# Minibinder variants against an Actinomycetes PBP family phospholipid-binding protein

The binder covers a helix near the C-terminal end of the target sequence, along with the loops on either side. This surface offers an exposed phenylalanine among small side chains and glutamines. The target is a PBP family phospholipid-binding protein from Actinomycetes, possibly a single domain of it, and the binder is a helical miniprotein of 71 residues. All structures and binding outcomes here are computed, not measured.

Target sequence: MSENVTESDETFSLTSSATPDGTVVAPPQLVEALGGQNLSPDLAWSDAPEGTRSFAVTCYDPDAPTGSGFWHWVAWDIPATAASLPQGVAREDAGSPIRQAVNDFGNVGYDGPEPPAGAPHRYQFSIHALPAETLGVEHGAANVQARFAIFTQQLASTSLTARYQVTG

Starting binder: GLSEEEMKALIEEQRRMVANAKSFREMIAVYYELVAENPEMTPEQKRELGKEMVKMFDEKTAAGGLSSSDS

Computed backbone of the complex, before any changes:
């Protein structure tokens, strides 16, 4: 009698009402120069792996012509008890455990899409499950430092991807 | 995977290699070089080595010895 092989059904997932997977980035999430409000999207996640003690969030444009993409948002130390973030996470909030890096615009926190005129760019929002309550990186750190810590420590990650295009 | 002794030696080598690093980029390059040279490392061992590098970020930042990678 052959054994049934049970496929892992661990389904770590990420959704957004403002910026659903496969859609165009909504106006509130765009930079002000494009008529937006420069607000991070709402994010909700579920089914993180066992051992998760905190979360981090990133927003990455792999299509930016920089040789290393463009990092719009890197945030960490999100409590393991959280299953969501609201739209417009504040860049500075002394009452929050959430820490955020300097993004590739040069500001702490989230700045929205502003791709050059041309082909559409992808904006990958990822949630990263981490095994420690804190990442060990200070608020306002260079994003490369925070990204290194996140990517080398993570247990798992999952993403949604939205697009935006400035036509020429 | 590496033995316990090999991991200790690797962590010490990582610390030596970044002792004179002048940027986060230089430190990070050391981590990836060491991982590439040791393909038998387990995910847990890669996390351990990475955690040690993160500690060194703090040590060097507190001492004022690093420039930002964007300069």
């Amino acid at each position: 009698m052959s054994e049934n092989v049970t496929e892992s059904d661990e389904t770590f997932s990420l959704t957004s009402s403002a910026t659903p997977d496969g859609t165009v980035v909504a106006p509130p999430q765009l930079v002000e120069a494009l008529g937006g409000q420069n607000l991070s999207p709402d994010l909700a996640w579920s089914d993180a792996p066992e051992g998760t003690r905190s979360f981090a969030v990133t927003c990455y444009d792999p299509d930016a012509p920089t040789g290393s993409g463009f990092w719009h948002w890197v945030a960490w130390d999100i409590p393991a008890t959280a299953a969501s973030l609201p739209q417009g996470v504040a860049r500075e909030d002394a009452g929050s455990p959430i820490r955020q890096a300097v993004n590739d615009f040069g500001n702490v926190g989230y700045d929205g899409p502003e791709p050059p005129a041309g082909a559409p760019h992808r904006y990958q929002f990822s949630i990263h499950a981490l095994p420690a309550e804190t990442l060990g990186v200070e608020h306002g750190a260079a994003n490369v430092q925070a990204r290194f810590a996140i990517f080398t420590q993570q247990l798992a990650s999952t993403s949604l991807t939205a697009r935006y295009q400035v036509t020429g | 995977g590496l033995s316990e002794e090999e991991m200790k030696a690797l962590i010490e080598e990582q610390r030596r290699m970044v002792a004179n690093a002048k940027s986060f980029r230089e430190m990070i390059a050391v981590y990836y070089e060491l991982v590439a040279e040791n393909p038998e490392m387990t995910p847990e061992q890669k996390r351990e080595l990475g955690k040690e590098m993160v500690k060194m970020f703090d040590e060097k930042t507190a001492a004022g010895g690093l420039s930002s990678s964007d300069s």

In the starting model, binder Ile28, Tyr31 and Tyr32 of helix 2 and Met53, Val54 and Phe57 of helix 3 gather around target Phe148. On the flanks, binder Phe24 meets target Gln145 and binder Arg47 meets target Gln153. Each trial makes one or more swaps in the reference, meaning the best design so far, and is compared with it.

## 1. I28Q + R47H

The I28Q + R47H form of the binder is predicted to grip the target less tightly. In the reference, Ile28 rests on target Phe148, while Arg47 lies against target Gln153 and hydrogen-bonds to it through its own backbone. The variant has no reliable pose. A polar glutamine may be a poor partner for the aromatic ring, though either swap could be responsible.

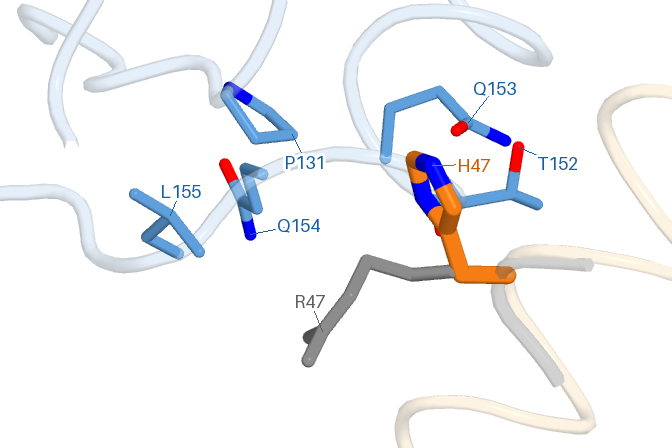
R47H overlaid on the reference pose near target Thr152, Gln153 and Gln154, with the old side chain gray, the new one orange and target residues blue. The close-ups each come from a single predicted structure, whose polar contacts are dashed; some don't hold up in repeat predictions, and the text doesn't count them.

## 2. Y31G + V54L

Y31G + V54L brings a predicted loss in complex formation. Binder Tyr31 normally covers target Phe148 and Thr152, and Val54 sits against target Phe148 and Ala149. The new contacts are uncertain. Glycine removes the ring and tends to destabilize helices, while leucine changes the shape at position 54, so both are plausible causes.

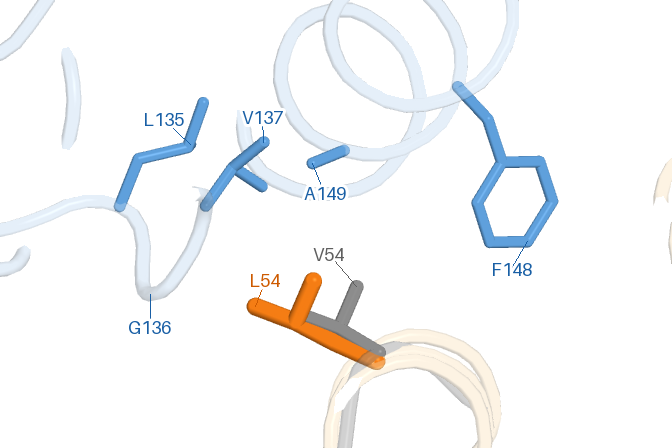
V54L overlaid on the reference pose, near target Leu135, Phe148 and Ala149.

## 3. I28L + F57W

Under I28L + F57W, modelled affinity for the target goes down. Both original residues touch target Phe148, and Phe57 also reaches target Gln145. The variant cannot be placed with confidence. Since both replacements remain hydrophobic, the difficulty may lie in shape, whether leucine's different branching or tryptophan's bulk.

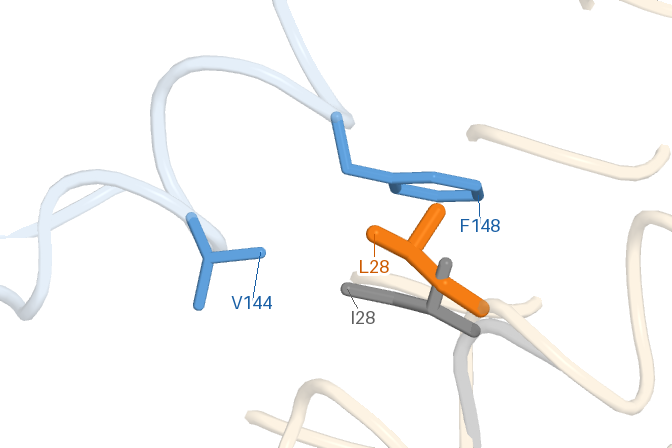
I28L overlaid on the reference pose, beside target Val144 and Phe148.

## 4. R47E + F57Y

The computed effect of R47E + F57Y on binding is negative. Glutamate reverses the charge beside target Gln153, and tyrosine adds a hydroxyl to the ring that lies against target Gln145 and Phe148. Burying a hydroxyl without a partner can be costly, but with no dependable pose this remains conjecture.

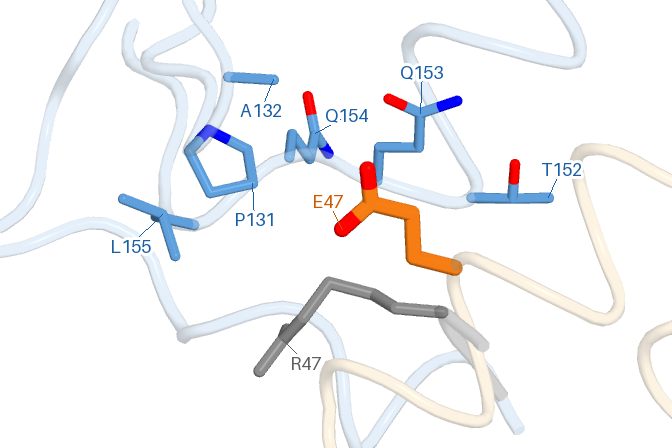
R47E with target Pro131, Thr152, Gln153 and Gln154.

## 5. I28F + R47Q

With I28F + R47Q, the binder is expected to hold the target less tightly. Phenylalanine enlarges the side chain facing target Phe148, and glutamine removes the positive charge near target Gln153. Crowding at position 28 is one possible cause, although the variant's placement is unresolved. The starting design remains the reference.

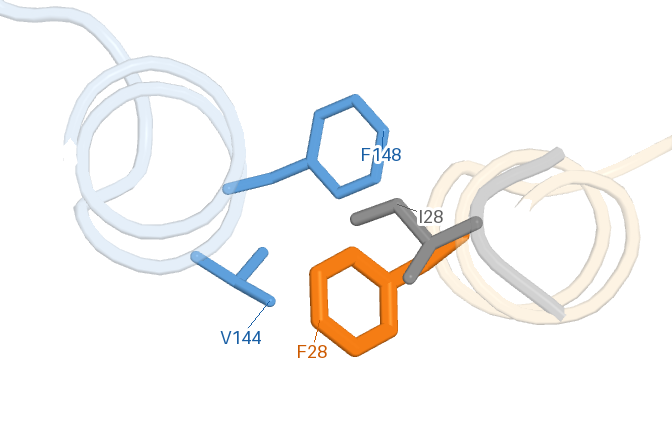
I28F overlaid on the reference pose, beside target Val144 and Phe148.

## 6. V54I + F57M

For V54I + F57M, the predicted consequence is a gain in complex formation. Ile54 keeps valine's contacts with target Phe148 and Ala149 and extends to Gln153. Met57 stays on target Phe148, though in this model it gives up the contact with Gln145. A slightly larger branched residue and a flexible neighbor may fit around the target helix better, but their contributions cannot be separated. Both swaps enter the reference.

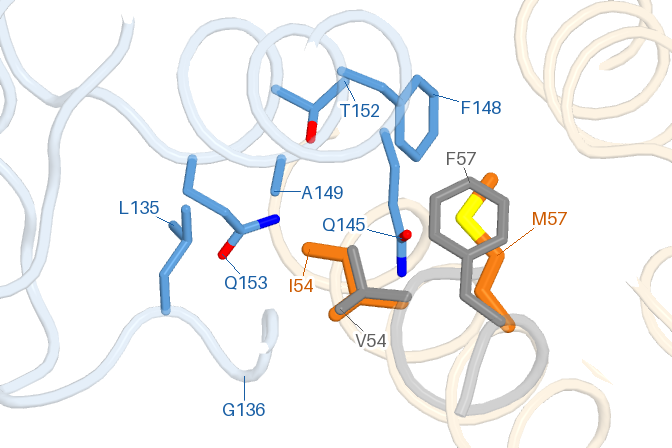
V54I + F57M with target Gln145, Phe148, Ala149 and Gln153.

## 7. F24N + K51E

Under F24N + K51E, predicted affinity falls. In helix 2, Phe24 leans on target Gln145, whereas the smaller Asn24 meets Val144 instead. Position 51 in helix 3 only grazes target Gln153 as either lysine or glutamate. Losing the broad aromatic surface is a reasonable explanation, though the charge reversal may also matter.

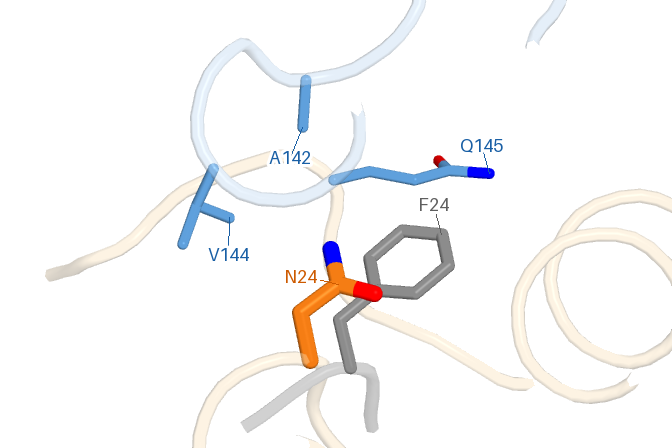
F24N with target Ala142, Val144 and Gln145.

## 8. Y31R + R47K + D58F

The modelled effect of Y31R + R47K + D58F is strongly negative. Arginine puts a charge where Tyr31 covers target Phe148 and Thr152, and lysine replaces the guanidinium group near target Gln153. Phe58 removes a helix 3 aspartate that lies close to the like-charged target Glu138. Any relief of that repulsion seems to be outweighed, but no trustworthy pose shows how.

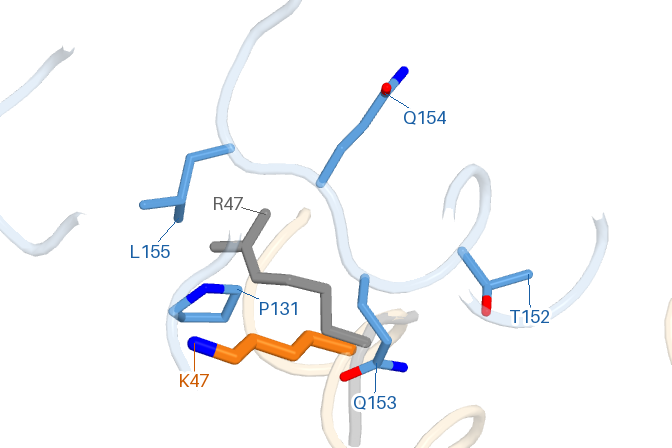
R47K overlaid on the reference pose, near target Thr152, Gln153 and Gln154.

## 9. D58N

The D58N form is predicted to grip the target far more tightly. Asp58 holds a negative charge near target Glu138. Asn58 is neutral, and it hydrogen-bonds to target Gln145 and to the backbone of target Gly136. Because the swap is made alone, the gain belongs to it. The likely reason is that an amide of almost the same size ends the repulsion and supplies a hydrogen-bond donor that the carboxylate lacks. D58N is carried forward.

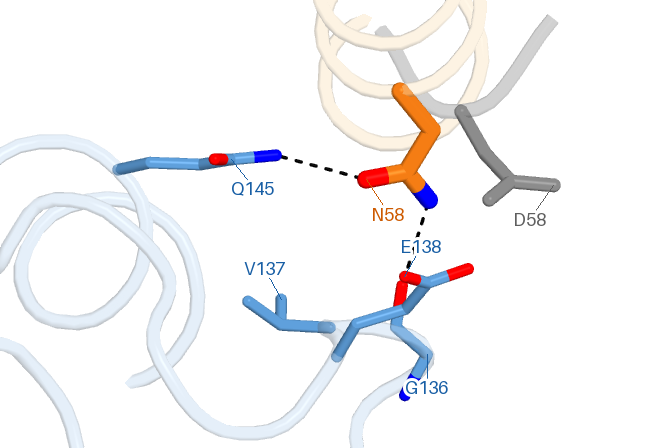
D58N with target Gly136, Val137, Glu138 and Gln145.

## 10. K51R + S68A + S71Q

K51R + S68A + S71Q yields a computed gain in complex formation. Where Lys51 only brushes target Gln153, Arg51 forms a hydrogen bond to it. In the binder's tail, position 68 stays in marginal contact with target Ala142 and Val144, and position 71 has no lasting partner before or after. Arginine's reach offers the most visible explanation, although this trial does not isolate it. All three swaps are kept.

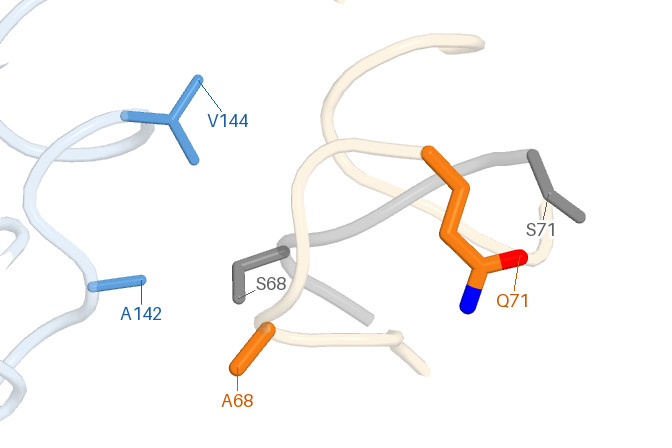
S68A + S71Q with target Ala142 and Val144.

## 11. P43E + T61V

Under P43E + T61V, modelled affinity goes up. Early in helix 3, Glu43 loses the contact that proline makes with target Val5. Toward the other end, Val61 skims target Gln145 just as threonine does. Elsewhere, binder Arg47 gains hydrogen bonds to the backbone of target Gln153 and Gln154. The benefit may therefore be indirect, perhaps through a change in how helix 3 sits. Both swaps join the reference.

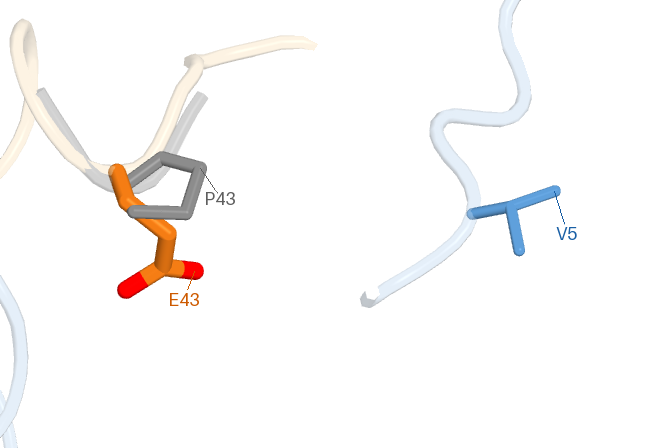
P43E with target Val5.

## 12. I28F + V61L

The predicted effect of I28F + V61L on binding is sharply negative. Phe28 still lies on target Phe148, and Leu61 remains at the fringe of target Gln145. However, binder Arg47 loses its bond to the backbone of target Gln154, and Met57 loses a contact with target Gln145 that it makes in the current reference. Larger side chains may shift the helices out of position. I28F also appears in the unfavorable trial 5, but is paired with another swap both times.

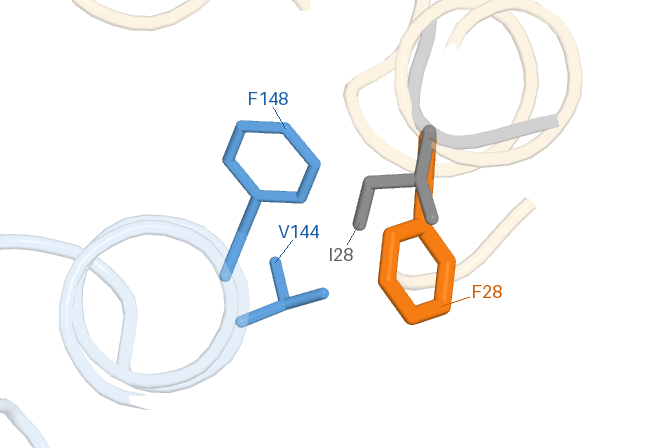
I28F with target Val144 and Phe148.

## 13. V61T + D70L

The V61T + D70L binder is expected to grip the target much less tightly. Position 61 keeps its faint contact with target Gln145. Tail position 70 trades glancing contacts with target Ala142 and Val144 for equally slight ones with target Ser68 and Asp104. Binder Arg51 also loses its hydrogen bond to target Gln153. These modest changes do not readily explain so large a drop.

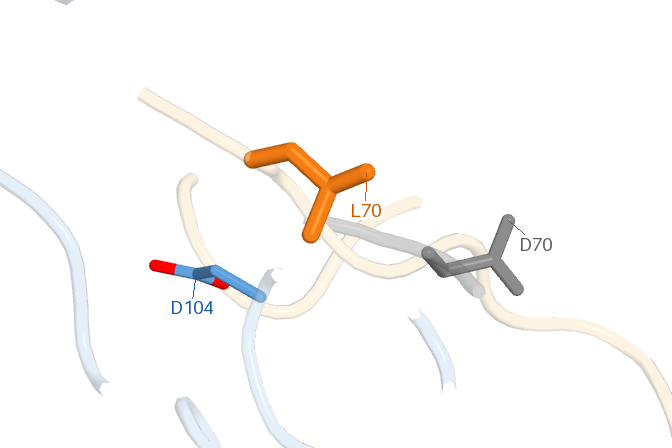
D70L near target Asp104, with the reference binder overlaid on the variant's pose.

## 14. R47H + M53I

R47H + M53I causes a large predicted loss in complex formation. His47 still lies against target Gln153 and bonds to it through its own backbone, but lacks arginine's hydrogen bonds to the backbone of target Gln153 and Gln154. Ile53 touches target Phe148, as methionine does. Histidine is probably too short to stand in for arginine, though the branched isoleucine may also fit less well.

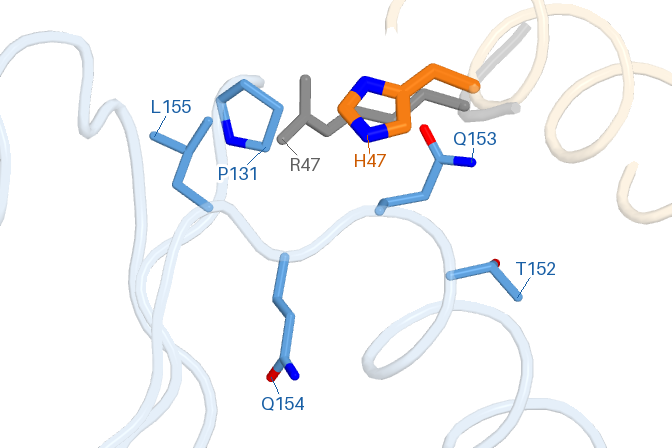
R47H with target Pro131, Gln153, Gln154 and Leu155.

## 15. R51H

Under R51H, computed affinity holds about steady. His51 only grazes target Gln153, where arginine forms a hydrogen bond, and binder Arg47 loses its bonds to the backbone of target Gln153 and Gln154. Meanwhile, binder Ala68 settles against target Ala141. That contact may compensate, or the hydrogen bonds may matter less than trials 10, 11 and 14 suggest. The reference keeps Arg51.

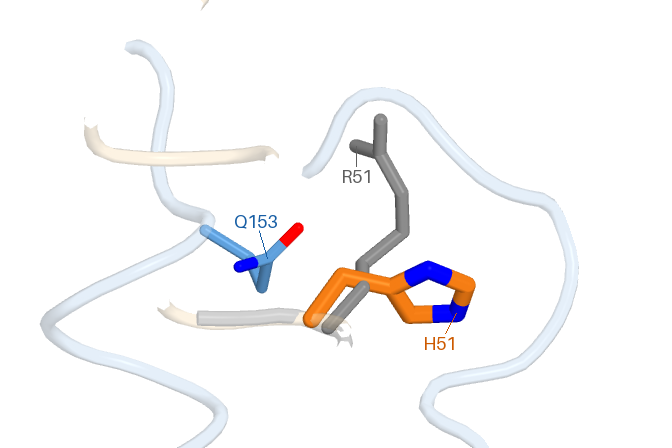
R51H with target Gln153.

## 16. I28V + M57R + D70P

The modelled effect of I28V + M57R + D70P is strongly negative. Val28 stays on target Phe148, and Pro70 has no persistent contact. Arg57 exchanges methionine's packing against target Gln145 and Phe148 for a salt bridge to Glu138 and a hydrogen bond to Gln145. Binder Phe24 gains target Phe148 but loses Ala142, while Arg47 loses its bond to the backbone of target Gln153 and Arg51 no longer bonds to that residue. The new polar contacts may not repay the lost hydrophobic packing, but no single swap can be blamed.

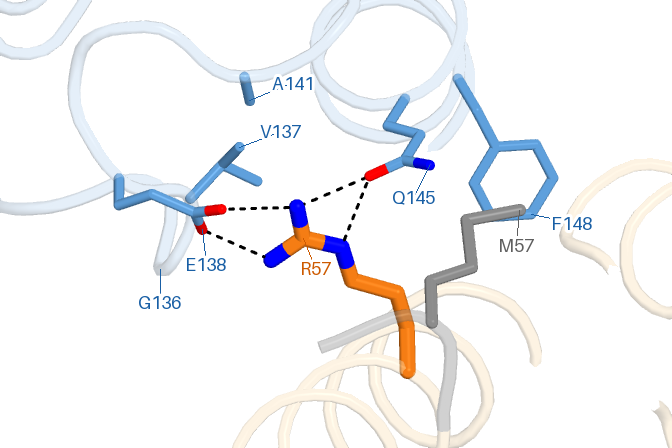
M57R with target Glu138, Gln145 and Phe148.

## 17. F24V + Y32L

The F24V + Y32L form is predicted to hold the target far less tightly. Phe24 spans target Ala142, Val144 and Gln145, and the shorter valine no longer reaches Ala142. Leu32 gives up tyrosine's light touch on target Phe148 and Thr152, and binder Arg51 loses its bond to target Gln153. Together with trial 7, this suggests that position 24 benefits from a large ring, although neither trial changes it alone.

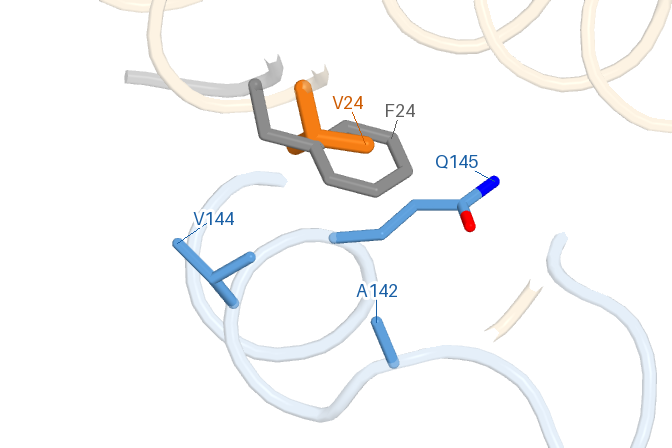
F24V with target Ala142, Val144 and Gln145.

## What this target wants from a binder

The best design overall comes from trial 11 and carries P43E + K51R + V54I + F57M + D58N + T61V + S68A + S71Q. It is predicted to bind far better than the start, and its interface is modelled with confidence.

Final binder: GLSEEEMKALIEEQRRMVANAKSFREMIAVYYELVAENPEMTEEQKRELGREMIKMMNEKVAAGGLSASDQ

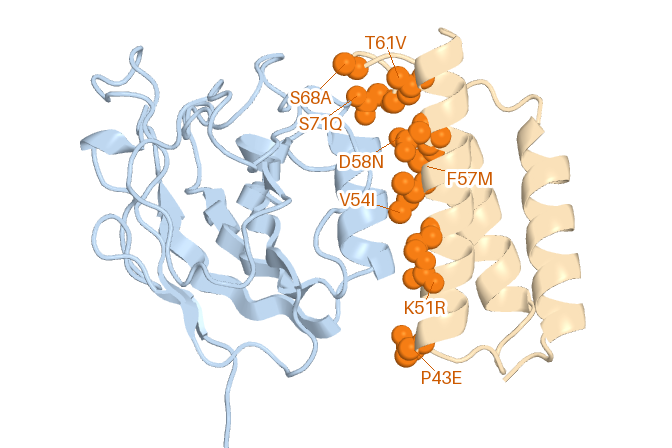
The final complex, with the target pale blue, the binder pale orange and side chains that differ from the start as orange spheres.

The predictions favor a close-fitting hydrophobic cluster around target Phe148, built from binder Ile28, Tyr31, Met53, Ile54 and Met57. Beside it, an aromatic Phe24 covers target Ala142, Val144 and Gln145.

At the polar rim, the clearest preference is for a neutral amide at binder position 58, able to bond to target Gly136 and Gln145. Arginine is favored at 47, facing target Gln153 and Gln154, although its replacements are only tested alongside other swaps. Position 51 accepts arginine or histidine about equally, and Glu43 and Val61 are favored as a pair despite little direct contact.

The predictions argue against a negative charge next to target Glu138 and against small residues at binder position 24. They also disfavor variants that put glycine, charged or strongly polar side chains into the cluster around target Phe148, or bulkier rings at binder positions 28 and 57.